User: The target is a bacterial heat shock protein 15 homolog.

Target sequence: MNATLPDTDRARLDQWLWAARWFKTRALAAEACERGRVHVNDAPAKPAKALRIGDSVDLQIERGRFRVEVLALGTQRKSASLSQALYRETEASRLAREQAAELRRLSPEPEATRHGRPTKQQRRALQRLRDGA

Starting minibinder: MSRRKRIVRTMLRLFYGGALPAEIFAAVARRFGISKKRAARIYDKYDDILFGEKYPTYYDALRAIDALEDEEDEDDDQ

Modelled complex:
Amino acid sequence: MNATLPDTDRARLDQWLWAARWFKTRALAAEACERGRVHVNDAPAKPAKALRIGDSVDLQIERGRFRVEVLALGTQRKSASLSQALYRETEASRLAREQAAELRRLSPEPEATRHGRPTKQQRRALQRLRDGA
Amino acid sequence: MSRRKRIVRTMLRLFYGGALPAEIFAAVARRFGISKKRAARIYDKYDDILFGEKYPTYYDALRAIDALEDEEDEDDDQ
């Protein structure tokens, strides 16, 4: 019985997402998959989906939307620079993000007003917003 | 605010704005006059704040950065 032999490629989607630093934990990666925030080859994918090199991964996460091609099947979390080698973003996805990033660089004042020394009340207000209060 | 904190806060803003690490390194290098390699080392040094489970939100990470001691980085004074 060859149940211990994988389908030639051994990266679970949730572990790969974590290794590529798309999510802070594997549990968050799995949750995103279960909520339909992650598609592989244009279909919703479960956390245990076996990724292959060349697969297309579409991510709708809090930091933005990304469409990437899987270049490697690393499952160990390494430095941020090395984790980027696991994928290549599509041109359209990159261009949209670059424009958004440029707009943020041109708007430093909102950061200064939001990122002055935070008070405990500001932190509590953020928590209430996260709770939907 | 120290220069190191300004660099890391800029990295945090770019990260939550959706920039990928290589883009962050290039932008920070240009803005602060440091090498991309140095930006990468700073980014990795603060990886736990930028990406760690203990700091799940932008504001949690920002507070952690602002609470850092103003430790100088001798290499950044150039």

Where is the site?

Reply: It spans the target's loop residues R21, W22, K24, T25, R63 and R77 to S79, strand residues F66, Y87 and E89, and helical residues A80, S81, Q84, R94 and R97. All structures and outcomes here are computed, not measured.

User: Take F to Y at binder positions 15 and 25. F15, in helix 1, rests against target R63, while F25, in helix 2, grazes S81. Would this mutant bind worse or better?

Reply: Better, by prediction, so it becomes the working design. The pose shifts, Y15 stays against R63, and Y25 hydrogen-bonds to S81. Its added hydroxyl may suit that polar spot, though either substitution could be responsible.

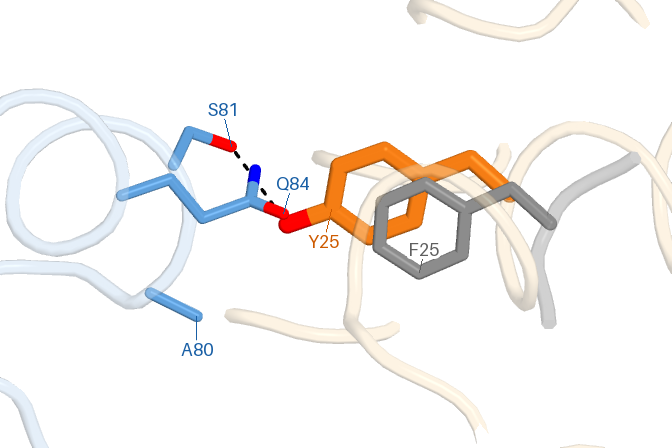
F to Y at position 25 near target A80, S81 and Q84, with the old side chain gray, the new one orange and target residues blue. Dashes in these pictures mark polar contacts in a single prediction; some don't hold up in repeat predictions, and the text doesn't count them.

User: In helix 3, try K to E at 36, which has no lasting contact, and A to K at 40, which brushes target S81. Which way does binding move?

Reply: Upward in the prediction, and both are kept. The contacts don't explain it: E36 and K40 touch no more than their predecessors, and binder D44 loses its hydrogen bond to target A80.

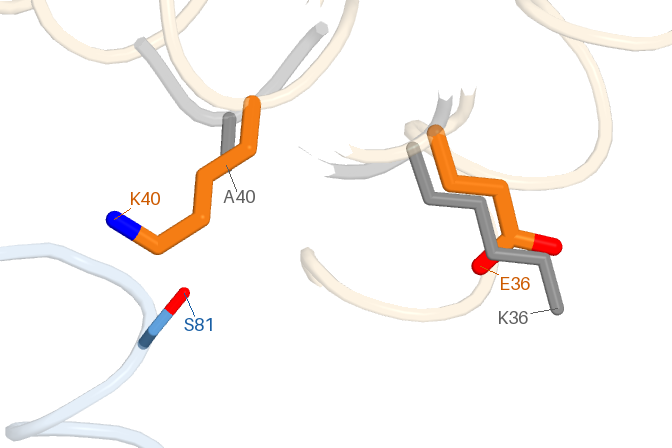
K to E at 36 and A to K at 40, with target S81.

User: What do L to F at 50, in helix 3, and G to T at loop position 52 do to the complex? Both old residues skim target K24.

Reply: They are predicted to weaken it and are dropped. T52's backbone bonds to K24, and binder F51 gains a backbone bond to R77 but stops packing against target F23, K24 and R77. Replacing flexible glycine may disturb its seating.

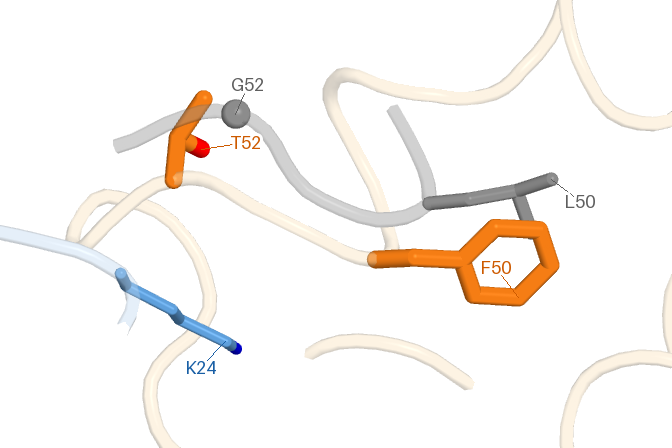
L to F at 50 and G to T at 52, with target K24.

User: Would L to F at 50 be worse or better paired with Y to I at 15? L50 skims target K24; Y15 lies against R63 and bonds to it through backbone.

Reply: Predicted binding is better, making this the working design. I15 hardly reaches R63, but F50's backbone bonds to K24. Binder Y43 gains packing on S81, and D44 bonds to the A80 and S81 backbone. A closer fit of helix 3 may outweigh the losses, which include Y25's hydrogen bond.

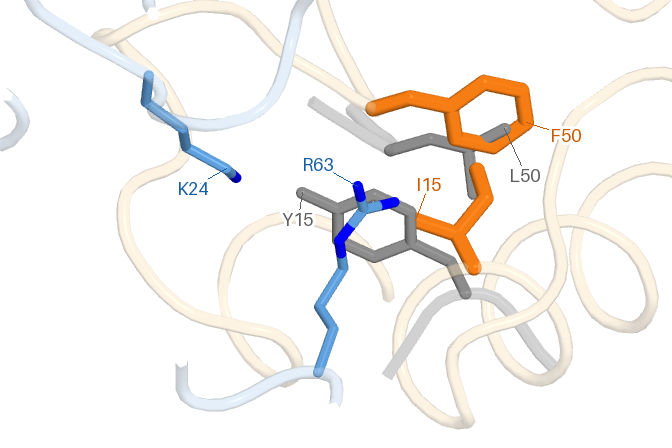
Y to I at 15 and L to F at 50, with target K24 and R63.

User: Consider L to R at 20 and P to L at 21. Loop residue L20 nestles against target W22, F66, E89 and R97; P21, in helix 2, meets Q84. Which direction?

Reply: Sharply downward, as modelled, with no reliable pose. Arginine may suit that partly aromatic patch poorly, and proline's rigidity may matter too.

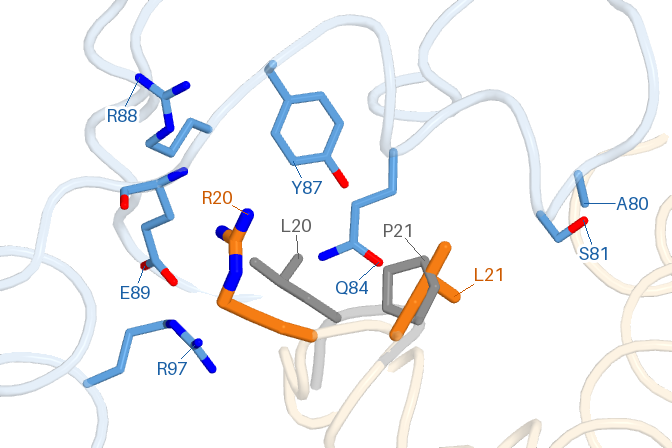
L to R at 20 and P to L at 21, overlaid on the earlier pose near target Q84, E89 and R97.

User: What about G to A at 17, in helix 1, and E to A at 23? G17 grazes target R63; E23 forms a salt bridge with R97 but sits near the like-charged E89.

Reply: The predicted complex weakens. A17 only brushes R63 and R104, and A23 has no lasting contact. The salt bridge may be worth more than relief from repulsion.

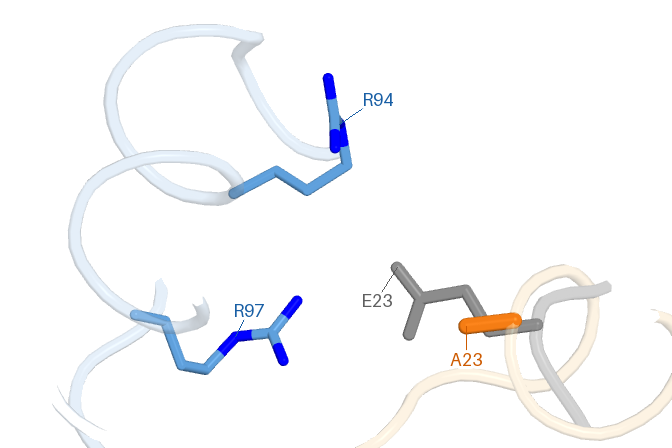
E to A at 23, with target R94 and R97.

User: Would L to D at 20 with F to T at 51 be worse or better? L20 occupies the target's W22 and F66 patch; F51 packs against R21 and A80, with a backbone bond to R77.

Reply: Far worse, by prediction, and no placement is trustworthy. Both substitutions remove hydrophobic bulk, a plausible cause.

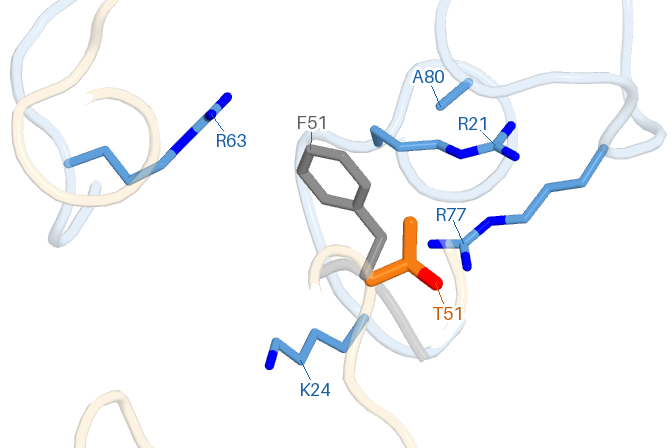
F to T at 51, overlaid on the earlier pose near target R21, R77 and A80.

User: Try F to P at 50, whose backbone bonds to target K24, and P to Q at loop position 56, which grazes K24. Up or down?

Reply: Computed binding drops steeply, leaving the pose uncertain. Proline may distort helix 3, while losing it at 56 may loosen the loop.

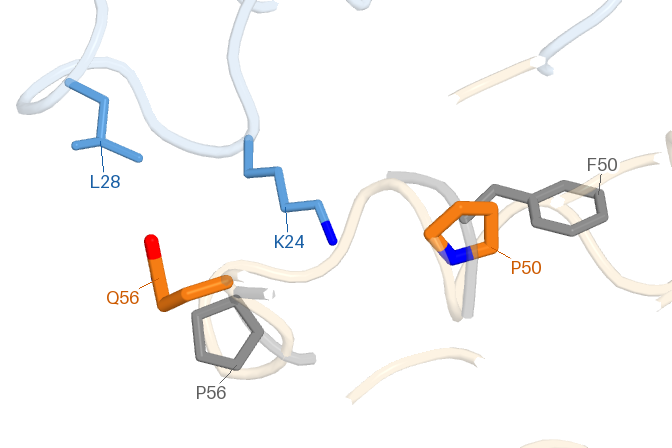
F to P at 50 and P to Q at 56, overlaid on the earlier pose near target K24 and L28.

User: What do the loop substitutions A to Y at 19 and Y to W at 55 do? A19 lightly touches target R63 and R97; Y55's backbone bonds to K24.

Reply: They greatly weaken the modelled complex. W55 keeps the bond and Y19 grazes R97. Binder Y25 gains a bond to Q84, but A22 loses its own, and Y43 leaves S81. The added bulk may unsettle the fit.

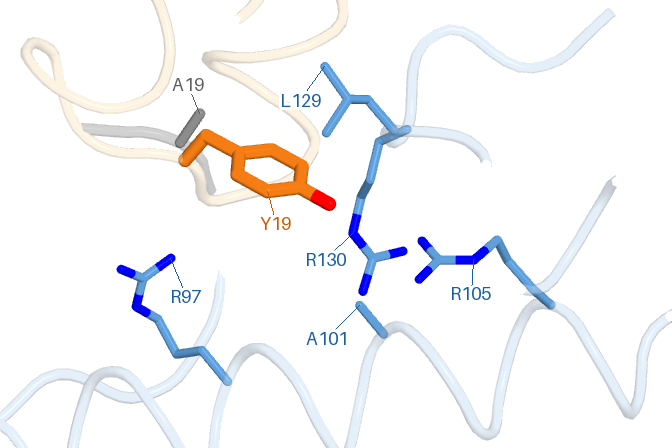
A to Y at 19, with target R97, A101 and R105.

User: Would G to E at 18 with F to W at 50 be worse or better? Their backbones bond to target R97 and K24, respectively.

Reply: Much worse in the prediction, with no dependable pose. The loop may need glycine's flexibility, or tryptophan may be too large.

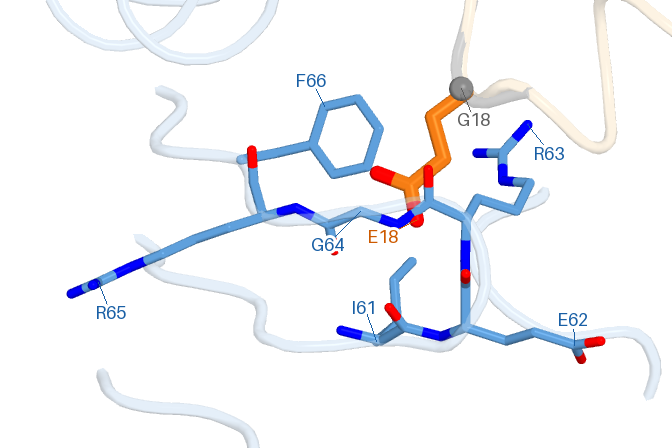
G to E at 18, overlaid on the earlier pose near target E62, R63 and F66.

User: Consider A to Q at 22 and D to M at 44. A22's backbone bonds to target Q84; D44 bonds to the A80 and S81 backbone and the S81 side chain. Which direction?

Reply: Downward, as computed. Q22 only brushes Q84, and M44 packs against A80 and S81 without hydrogen bonds. Binder Y25 gains a bond to Q84, but K40 and Y43 lose their packing. Methionine probably cannot replace aspartate's polar grip.

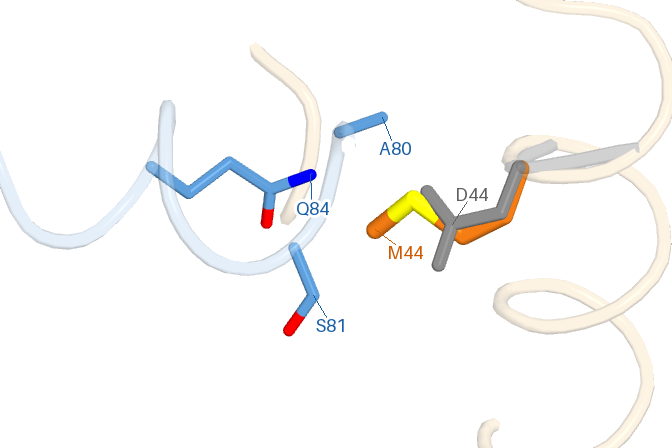
D to M at 44, with the old binder overlaid on the new pose near target A80, S81 and Q84.

User: What do L to T at 20 and P to A at 21 do? These residues cover the target's aromatic patch and Q84.

Reply: Predicted binding weakens severely, and the pose is unresolved. The smaller side chains may leave those surfaces poorly covered.

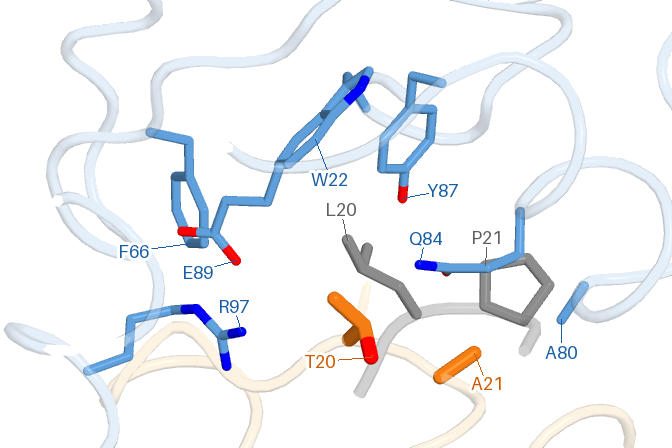
L to T at 20 and P to A at 21, with target W22, F66 and Q84.

User: Would K to L at 40 with E to D at loop position 53 be worse or better? K40 now leans on target S81, and E53 on T25.

Reply: Far worse, by prediction, with no credible pose. Both side chains shorten and may lose their reach, though that is speculative.

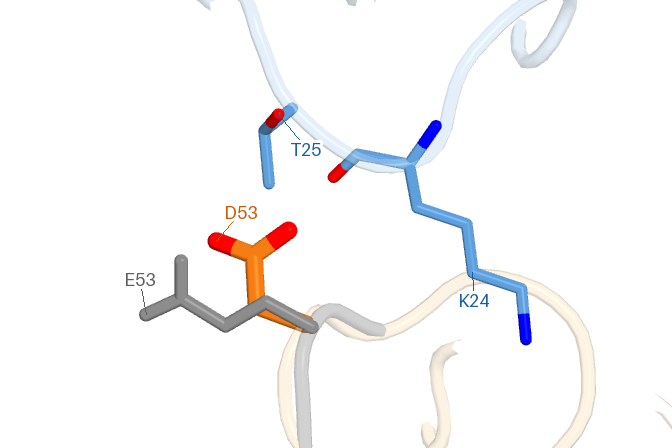
E to D at 53, overlaid on the earlier pose near target K24 and T25.

User: Take Y to S at 25, which now just grazes target S81, and D to T at 44, which bonds to A80 and S81. Up or down?

Reply: Far downward in the model, without a reliable placement. Threonine lacks the carboxylate that accepts those bonds, and losing Y25's ring could destabilize the binder.

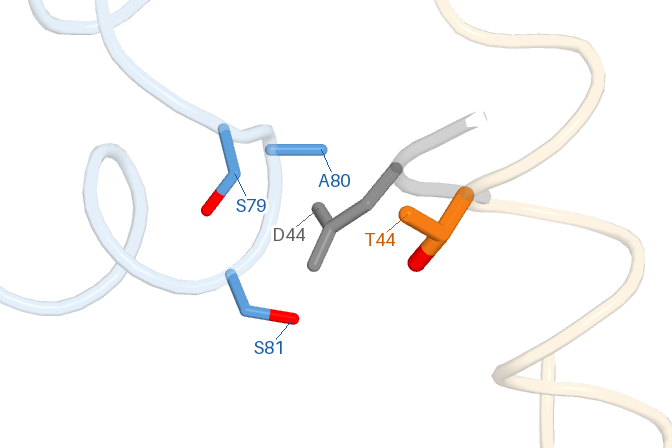
D to T at 44, with target S79, A80 and S81.

User: What do L to I at 20 and D to L at 47 do? L20 lies on the aromatic patch; D47, in helix 3, forms a salt bridge with target R21 and touches A80.

Reply: They are expected to weaken the complex greatly, and no pose is convincing. Leucine cannot form the salt bridge, and isoleucine's different branching may fit poorly.

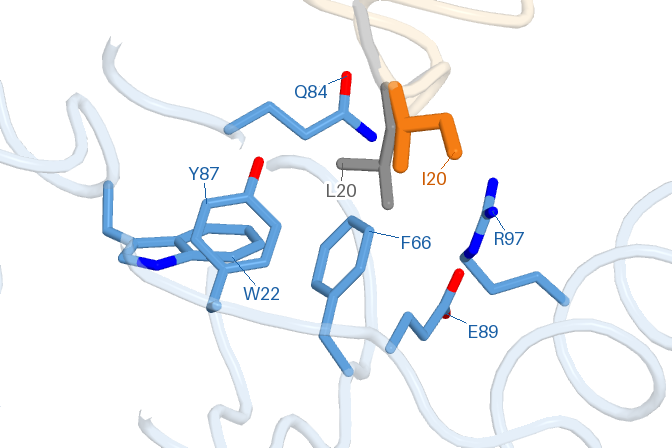
L to I at 20, overlaid on the earlier pose near target W22, F66 and R97.

User: Would A to F at 19 with D to A at 47 be worse or better? A19 brushes target R63 and R97, and D47 pairs with R21.

Reply: Worse, as predicted. The pose shifts, F19 grazes R97 and R105, and A47 scarcely reaches R21 or A80. The missing salt bridge or the added bulk could account for it.

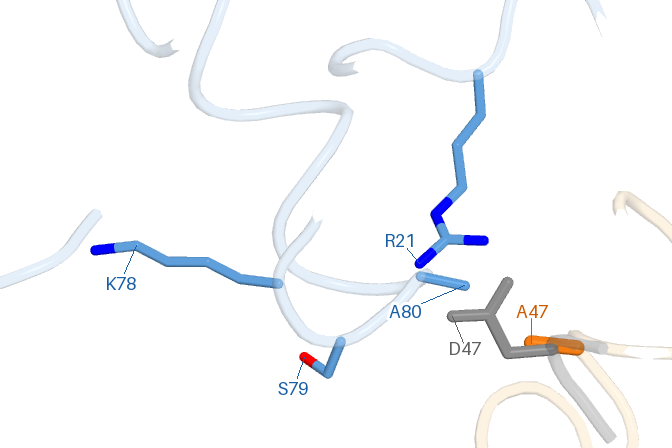
D to A at 47, with target R21, S79 and A80.

User: Which design is best overall?

Reply: The working design, with I15, Y25, E36, K40 and F50. It has a confidently modelled interface and is predicted to bind far better than the start.

Final sequence: MSRRKRIVRTMLRLIYGGALPAEIYAAVARRFGISEKRAKRIYDKYDDIFFGEKYPTYYDALRAIDALEDEEDEDDDQ

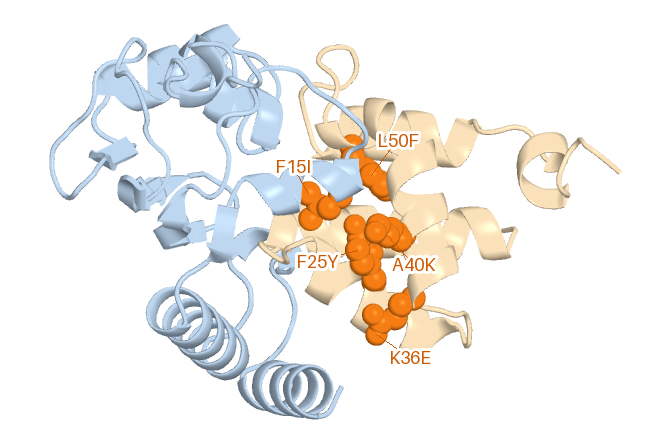
The final complex, with the target pale blue, the binder pale orange and side chains differing from the start as orange spheres.

User: What does this target want from a binder?

Reply: Substitutions came in pairs, so individual roles are inferred. The predictions favor leucine at binder position 20 against target W22 and F66, and aromatics at 43 and 51 around A80. They favor acidic side chains at 23 and 47 for target R97 and R21, and aspartate at 44 for A80 and S81. Binder G18, A22, F50 and Y55 supply backbone bonds to R97, Q84 and K24, while P21, K40 and E53 add packing.

They argue against replacing L20, removing those acids, putting aromatics at 19 or proline or tryptophan at 50, and adding side chains to the glycines at 18 and 52.